# A minibinder against a halobacterial TOBE domain-containing protein

The starting design was a 75-residue minibinder modelled against a TOBE domain-containing protein from Halobacteria, or possibly one domain of it. All structures and binding effects described here are model predictions, and experiments might show otherwise.

Target sequence: MDAGFEAHLRVGEEAFDERDAALLRAVAAEGSLNAAATALGRSYSRAHARIGDLEDAAGPLVERRRGGTEGGGSRLTDEGRELLAEFDRLRAALSGTAATERLVLDGRVTGRDGDLATVETDAGTVRALALTDVDDVRVAFRSDAVTLHDPDSAPEGGETSARNRFRGAVVDVDRGDGTALVRIDVGASDPLAVRITETSLDALGLEPGAEVVASFKATATRATAAPGSAEPEG

Starting design: MRLEQIRMTAEKDVATGDIEVRNYASGYLLATARTNPDDPDTVIFRLATGDEVTVPKGDDYRDLFVDLAAFVPAQ

A model of the two together, with the target as the first chain:
């Protein structure tokens, strides 16, 4: 499931999408364009035209083969197979439901060391990779990039670890299928929302009122110009 | 802290390997990624805000695109 991305390949001026990939897969599976179109519930004439458009951009993708129960058939060319494989690789690289949830904070940069910025927010100081020279920033990180710890775990060296840490109390636990969203009061205007597995939730014994420490890497945290503060492109 | 979800289209140019990321609903361009011509081990990200950042090429820069969508106003 692509919970945040729809994959396309640009082939010349054509956008090759999941429908196009399905058509090529059906040709490979069914052995003819007519059978492929039928299997997908599509007009043969539209499928044929679409293959033509793609081939005008990419070269031959479908070729004739000898034999078959209907007096001739079709198969993918090597180029057609590679295009489909490239599409499948892109889709696989974009897969993941947890990557679409992120936490966003407004803040102001107060220090920089190379690409790493120190940002003051209403939740406290956050270290992030700065993607801008502007000091008024939005800070973002994924809800599943946060690790939760018991407060009594071994001390962490904040200055040497390049990690962000927040201490707080659980205010809500929202269970789903195999994961839970844990909301933690860390002193900010809104709670810190952390997505963990149900196994981790149970192992930590998290329930409303429990104290926790939340930790996430500075390099998993991004700071970019706040909306309306970016310079116009010239 | 605001918890946000976003849906995007990622389009890769087969000739160049360059990627464009757009808001799925509006089509608004959020970011591009292209291989740095001066250092092929790095990728140049250009945001809709006009900012560019150069990062090491990696298997998982998908997360950078997801995070960057939070930094661009909805259109």
């Amino acid at each position: 499931m692509d919970a945040g991305f729809e994959a396309h390949l640009r082939v010349g001026e054509e956008a090759f999408d999941e429908r196009d990939a399905a058509l090529l897969r059906a040709v490979a599976a069914e052995g003819s364009l007519n059978a492929a179109a039928t299997a997908l519930g599509r007009s043969y004439s539209r499928a044929h035209a679409r293959i033509g458009d793609l081939e005008d951009a990419a070269g031959p993708l479908v070729e004739r083969r000898r034999g078959g129960t209907e007096g001739g058939g079709s198969r993918l060319t090597d180029e057609g197979r590679e295009l489909l494989a490239e599409f499948d690789r892109l889709r696989a690289a974009l897969s993941g439901t947890a990557a679409t949830e992120r936490l966003v904070l407004d803040g102001r940069v107060t220090g920089r060391d190379g690409d790493l910025a120190t940002v003051e927010t209403d939740a406290g100081t956050v270290r992030a990779l700065a993607l801008t020279d502007v000091d008024d920033v939005r800070v973002a990180f994924r809800s599943d990039a946060v690790t939760l710890h018991d407060p009594d775990s071994a001390p962490e060296g904040g200055e040497t670890s390049a990690r962000n840490r927040f201490r707080g109390a659980v205010v809500d636990v929202d269970r789903g299928d195999g994961t839970a969203l844990v909301r933690i009061d860390v002193g900010a205007s809104d709670p810190l929302a952390v997505r963990i597995t149900e196994t981790s939730l149970d192992a930590l014994g998290l329930e409303p009122g429990a104290e926790v420490v939340a930790s996430f890497k500075a390099t998993a945290t991004r700071a970019t110009a706040a909306p309306g503060s970016a310079e116009p492109e010239g | 802290m605001r918890l946000e979800q976003i849906r995007m289209t990622a389009e890769k140019d087969v000739a160049t390997g360059d990627i464009e990321v757009r808001n799925y609903a509006s089509g608004y361009l959020l970011a591009t990624a292209r291989t740095n011509p001066d250092d092929p081990d790095t990728v140049i990200f250009r945001l809709a805000t006009g900012d560019e950042v150069t990062v090491p090429k990696g298997d998982d820069y998908r997360d950078l695109f997801v995070d960057l969508a939070a930094f661009v106003p909805a259109q």

The binder extended the target's sheets at two places. Its first strand paired, through Arg2 and Glu4, with the backbone of target Val104 and Arg102, while its second strand ran along target residues Gly4 to Arg10. The binder's helix lay between these sites, with Phe71 resting against target Arg138, Ala140, Arg222 and Thr224. This design served as the first working design, the best so far, on which mutants were built and against which they were judged.

## I6F

Following I6F, predicted affinity for the target was maintained, and the mutation was not kept. Binder Ile6, in the second strand, had only grazed target Gly4, Thr100 and Arg102. The phenylalanine packed against Arg102, as aromatic rings often do with arginine, but to no evident benefit.

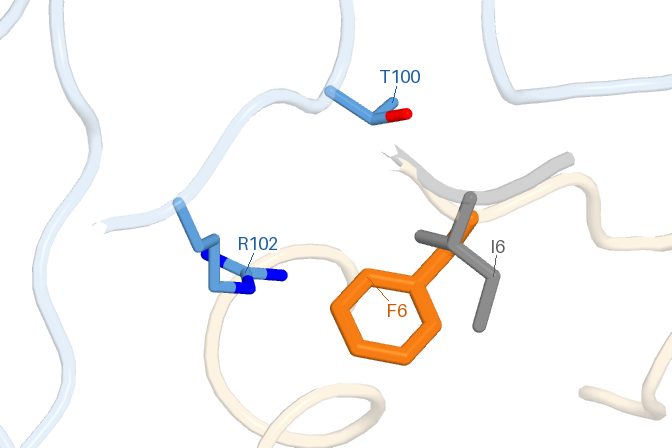
I6F near target Thr100 and Arg102, with the old side chain gray, the new one orange and target residues blue. Dashes in these pictures mark polar contacts in a single prediction; a bond that most other predictions lack is treated as absent in the text.

## M1F, L3A, A10S and E11K

Given M1F, L3A, A10S and E11K, the model expected greatly diminished binding. It could not place the mutant with confidence, so only the old contacts offer clues. Binder Met1 had packed against target Leu105 and Leu192, Leu3 against Glu101, Leu103 and Ala193, and Ala10 against Phe5 and Leu94. Binder Glu11 had formed a salt bridge with target Arg10, which lysine would tend to repel. Disturbed packing and reversed charge may both have contributed.

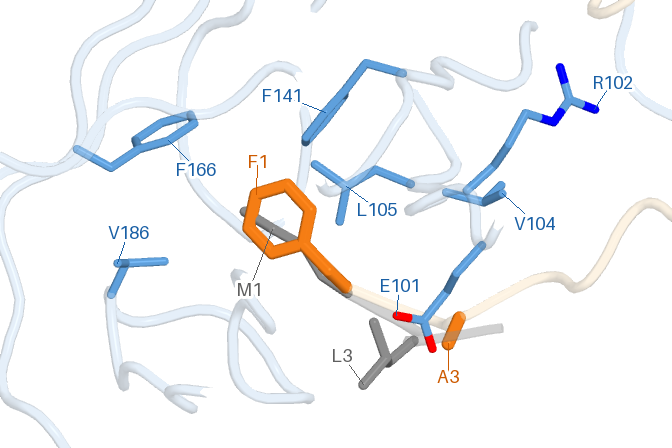
M1F and L3A, with target residues including Glu101, Leu105, Phe141 and Phe166.

## L3R

As a result of L3R alone, predicted affinity held, and the starting design stayed in place. In the binder's first strand, arginine gave up the leucine's packing against target Leu103 and Ala193. It formed a salt bridge with target Glu101 but also approached the positive Arg183, so gains and losses may have cancelled.

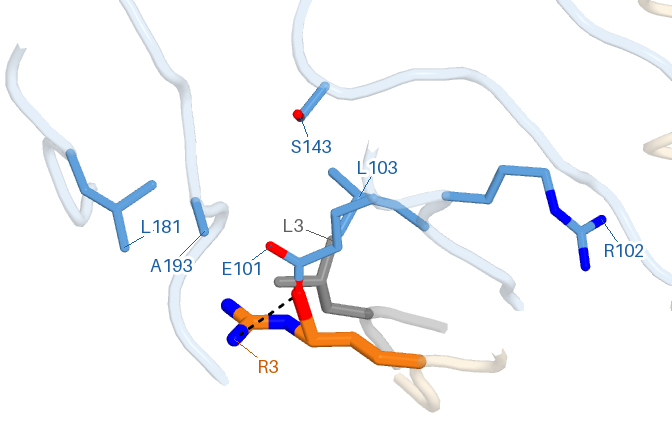
L3R among target Glu101, Leu103 and Ala193.

## K12R, T49I, L64M and L68K

Predicted affinity following K12R, T49I, L64M and L68K fell sharply relative to the working design, and no reliable binding arrangement emerged. Binder Lys12 had paired with the backbone of target His8 and Arg10, bridged to Glu86 and packed against Leu90. The binder's loop residue Thr49 and helix residues Leu64 and Leu68 had scarcely met the target. Arginine preserves the charge at position 12, and the old contacts do not explain so large a loss.

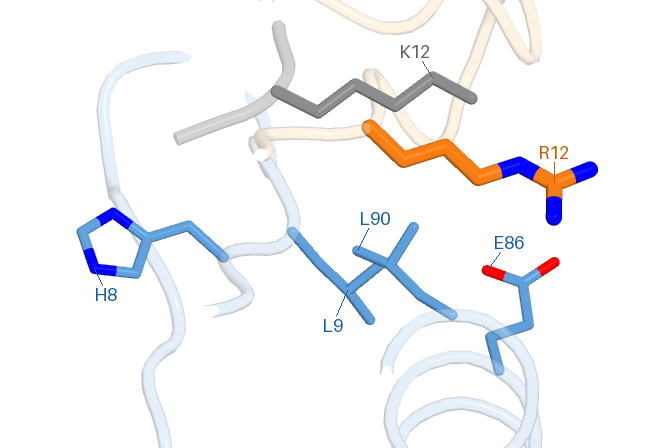
K12R beside target His8, Leu9, Glu86 and Leu90.

## L68I

Given L68I, the model expected essentially unaltered binding, and the mutation was set aside. Leu68 in the binder's helix had brushed target Leu131, whereas isoleucine made no lasting contact. That slight touch apparently contributed little.

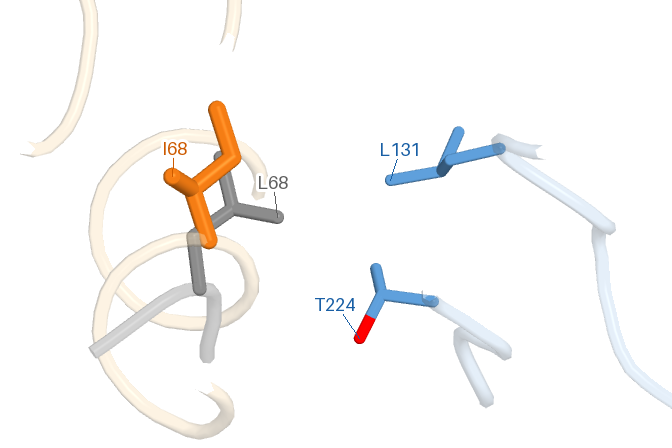
L68I near target Leu131 and Thr224.

## L3R, Q5H, I6Q and T42E

As a result of L3R, Q5H, I6Q and T42E, predicted affinity rose greatly, and this mutant became the working design. Binder Arg3 packed against target Glu101, again close to Arg183. In the loop after the binder's first strand, Gln5 had hydrogen-bonded to target Glu101; histidine still packed there but bonded to the backbone of Ala98. Binder Gln6 only grazed target Ala98, and position 42, in the fifth strand, made no steady contact before or after.

Elsewhere, binder Ala10 and Ile19 gained packing against target Leu90, while Met8 and Val66 lost theirs against target Phe5. The improvement may reflect this resettling of the interface. L3R had been neutral alone and the others were not isolated, so no single mutation can take the credit.

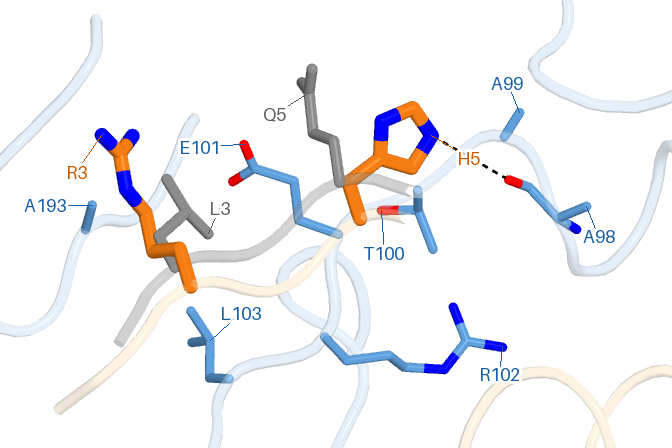
L3R and Q5H, with target residues including Ala98, Glu101 and Leu103.

## T9I, A10P, Y24W and F71M

Following T9I, A10P, Y24W and F71M, predicted affinity dropped far below that of the working design. Proline lacks a backbone NH, and binder position 10 accordingly lost its hydrogen bond to target Glu6, as did neighbouring Met8. Binder Ile9 gained packing against that glutamate, while Trp24 lost the packing the loop tyrosine had made there. Binder Met71 reached target Ala140, Arg222 and Thr224, but lacked the phenylalanine's contacts with Arg102, Phe141 and Arg138. Broken strand pairing and removal of the ring are both plausible causes.

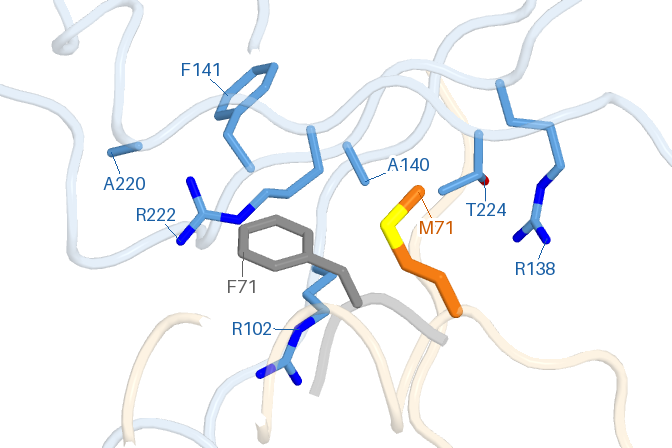
F71M, with target residues including Arg102, Ala140, Phe141 and Arg222.

## K12E, D51E, R62S and F71L

Given K12E, D51E, R62S and F71L, the model expected diminished binding, with the binder shifted on the target. Binder Lys12 and Arg62 had both formed salt bridges with target Glu86. Glu12 kept its backbone pairing but set a negative charge beside that residue, while Ser62 hydrogen-bonded to target Thr97 instead. Glu51, in the binder's sixth strand, kept the bond to target Thr132 but lost Leu131, and binder Leu71 packed only against target Thr224. Leaving Glu86 without these partners may have been part of the cost.

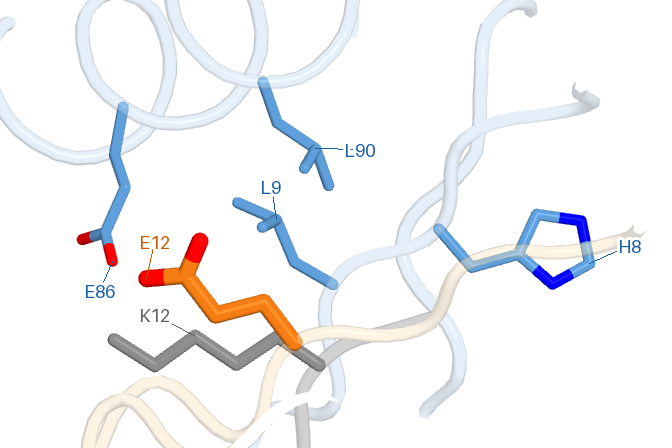
K12E beside target His8, Leu9, Glu86 and Leu90.

## E4K, D13Q, R62K and F71Y

As a result of E4K, D13Q, R62K and F71Y, predicted affinity decreased, and the binder again moved. Binder Glu4 had paired with the backbone of target Arg102 and bridged to Arg138; lysine, poorly matched to these arginines, made no steady contact. Binder Lys62 lost the bridge to target Glu86 despite keeping a positive charge, while Gln13 packed against target Arg10 as the aspartate had. Binder Tyr71 hydrogen-bonded to target Arg102 but left Phe141 and Arg222. Binder Arg2 also lost its pairing with target Val104, suggesting that the first strand had loosened.

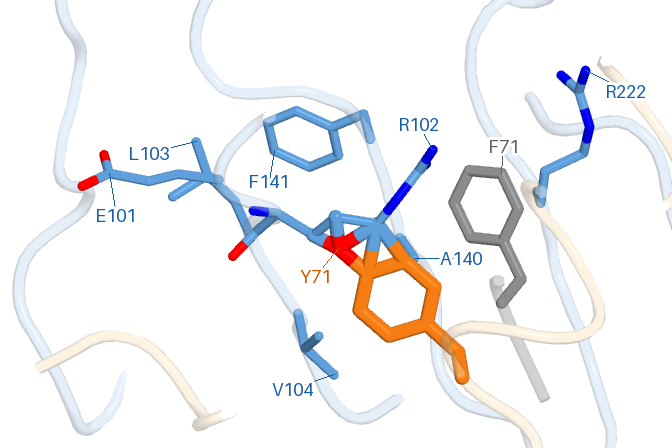
F71Y, with target residues including Arg102, Val104 and Ala140.

## R2M, T9Y, E11W and F71Y

Predicted affinity following R2M, T9Y, E11W and F71Y decreased steeply. Binder Arg2 had paired with target Val104 and bridged to Asp106. In the shifted complex, methionine held neither, and binder Met1 lost target Leu103, Leu105 and Phe141. Binder Tyr71 left the phenylalanine's site to hydrogen-bond with target Thr224 and Ala225. On the binder's second strand, Tyr9 added packing against target Glu6 and His8, and Trp11 reached Ala15 but gave up the salt bridge to Arg10. The added aromatic contacts apparently could not offset the losses.

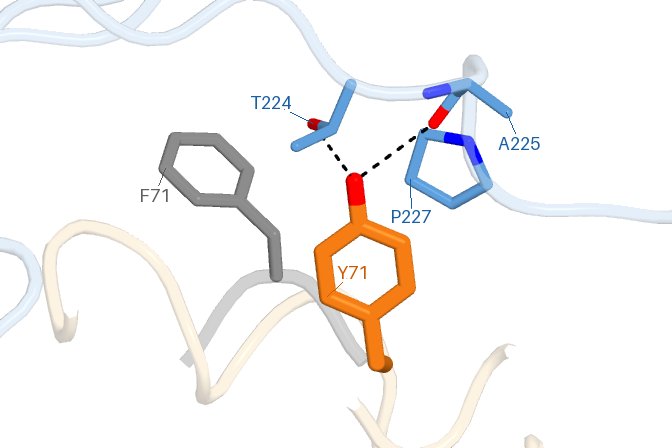
F71Y near target Thr224, Ala225 and Pro227, with the old binder laid onto the new pose.

## D67E

Given D67E, the model expected binding much as before, and the working design was retained. Asp67 in the binder's helix had bridged to target Arg102 and Arg222, whereas the longer glutamate merely skimmed Thr97 and Arg142. These salt bridges seemed dispensable, as solvent-exposed ones often are.

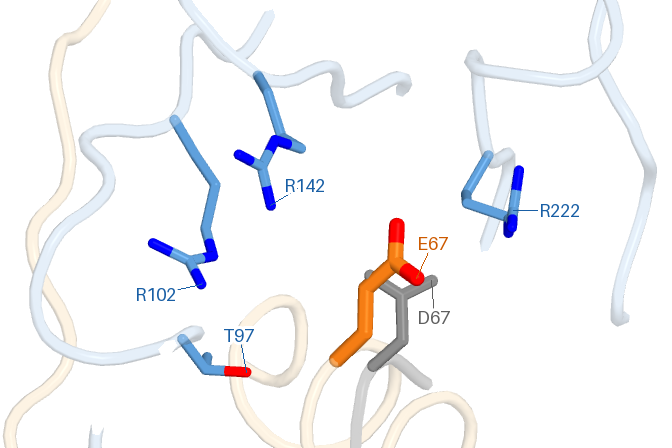
D67E among target Thr97, Arg102, Arg142 and Arg222.

## R2M, R3A, E11Y and V66K

As a result of R2M, R3A, E11Y and V66K, predicted affinity fell heavily, and the binder was displaced. Binder Met2 and Ala3 made no lasting contact where the arginines had engaged target Val104, Asp106 and Glu101, and binder Met1 again lost hydrophobic partners. Binder Tyr11 packed against target His8 and Arg10 without the salt bridge. In the binder's helix, Val66 had rested against target Ala93, Leu94 and Thr97, whereas lysine lay by the like-charged Arg142. Both mutants containing R2M detached at position 2, though neither isolated its effect.

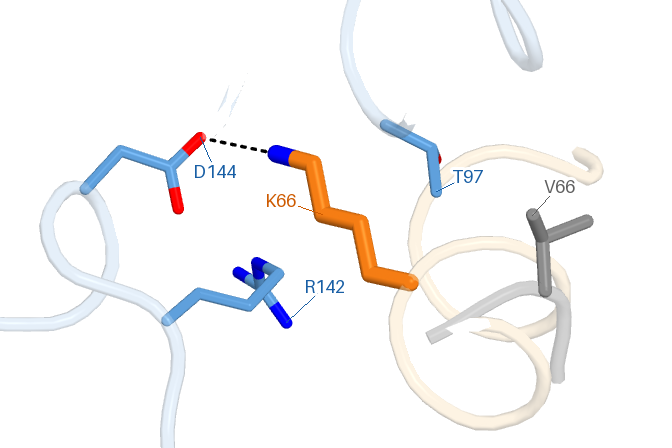
V66K near target Thr97, Arg142 and Asp144, with the old binder laid onto the new pose.

## D63Q

Following D63Q, predicted affinity stayed level with the working design, and the mutation was not adopted. Asp63 in the binder's helix had packed against target Ala93. Glutamine did likewise and added hydrogen bonds to Thr97 and the Ala93 backbone. However, binder His5 lost its bond to target Ala98 and binder Asp67 its bridge to target Arg222, perhaps cancelling any gain.

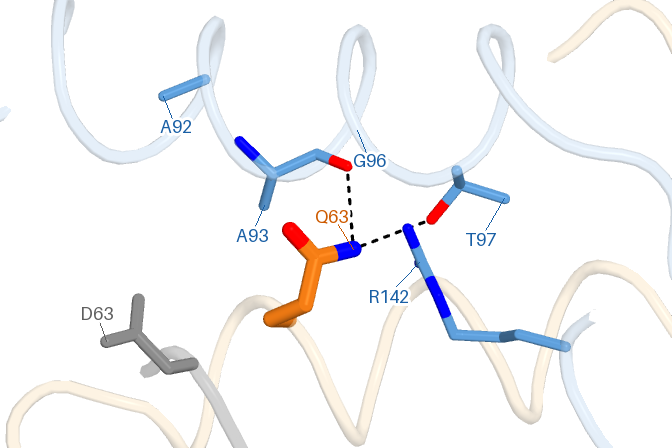
D63Q, with target residues including Ala93 and Thr97.

## R2E, R3Y, A10G and L64W

Given R2E, R3Y, A10G and L64W, the model expected weaker binding. Binder Glu2 lost the arginine's pairing with target Val104 and its bridge to Asp106, whose charge it now shared. Binder Gly10 kept its backbone bonds but, lacking alanine's methyl group, no longer packed against target Leu90 and Leu94. Binder Tyr3 gained a hydrogen bond to the backbone of target Thr100, and Trp64 spread over target Leu129, Leu131 and Arg222. These additions seemingly did not compensate for the losses along the strands.

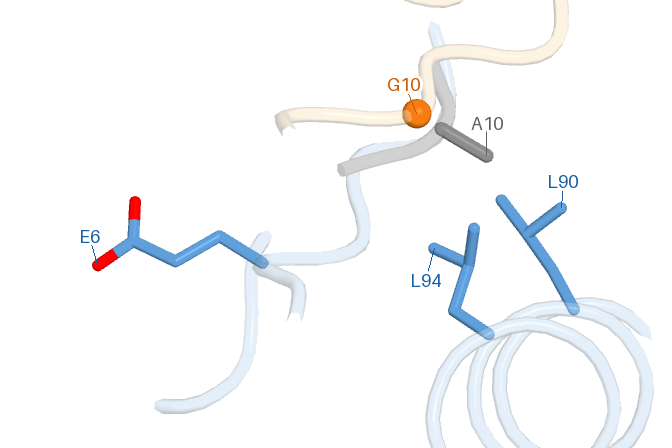
A10G beside target Glu6, Leu90 and Leu94.

## R7E

As a result of R7E, predicted affinity increased, and the mutant became the working design. Arg7, in the binder's second strand, had packed against target Gly4; glutamate also reached Phe5. Binder His5 gained packing against Phe5 too, and Tyr24 hydrogen-bonded to target Glu6, while Asp67 lost its bridge to target Arg222. Glu7 formed no salt bridge, so the benefit may have come from a closer fit around the target's N-terminal strand.

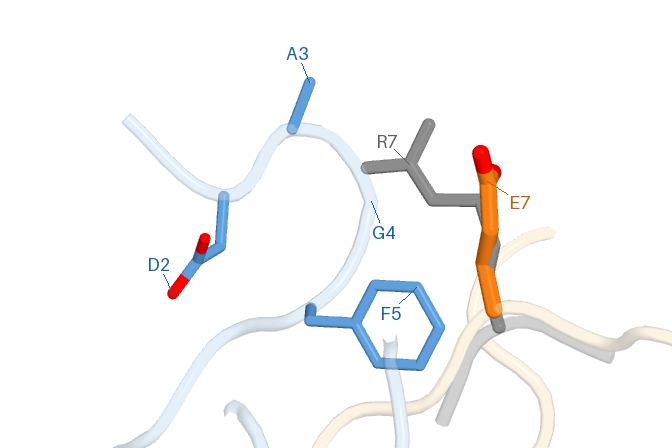
R7E beside target Asp2, Ala3, Gly4 and Phe5.

## The final design and what the target favors

The best design carried L3R, Q5H, I6Q, R7E and T42E. Its predicted binding was far better than that of the starting design, and its interface was modelled with confidence.

Final design: MRREHQEMTAEKDVATGDIEVRNYASGYLLATARTNPDDPDEVIFRLATGDEVTVPKGDDYRDLFVDLAAFVPAQ

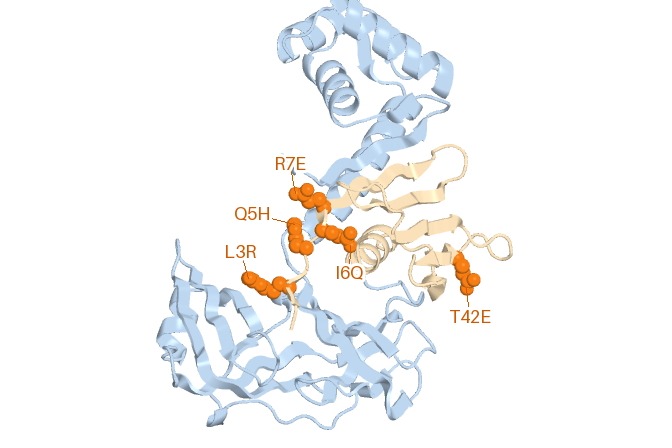
The final complex, with the target pale blue, the binder pale orange and the side chains that differ from the start as orange spheres.

The predictions favor a binder that pairs with both target strands. At the first site, they favor hydrophobic Met1 against target Leu103, Leu105, Phe141, Phe166 and Leu192, followed by positive Arg2 facing target Asp106 and negative Glu4 facing target Arg138. At the second, they favor Glu7 and Met8 against target Phe5, and a small nonpolar Ala10, with its backbone NH free to pair, against target Leu90 and Leu94. Binder Glu11 complements target Arg10, and Lys12 and Arg62 complement target Glu86. In the binder's helix, nonpolar Val66 suits target Ala93 and Leu94, while the Phe71 ring fits among target Arg102, Ala140, Phe141 and Arg222.

The predictions argue against reversing the paired charges, placing proline or glycine at position 10, or replacing Arg2 or Phe71, although these warnings all come from combined mutations. Single substitutions tried at binder positions 3, 6, 63, 67 and 68 made little difference, and extra contacts did not in themselves improve predicted binding.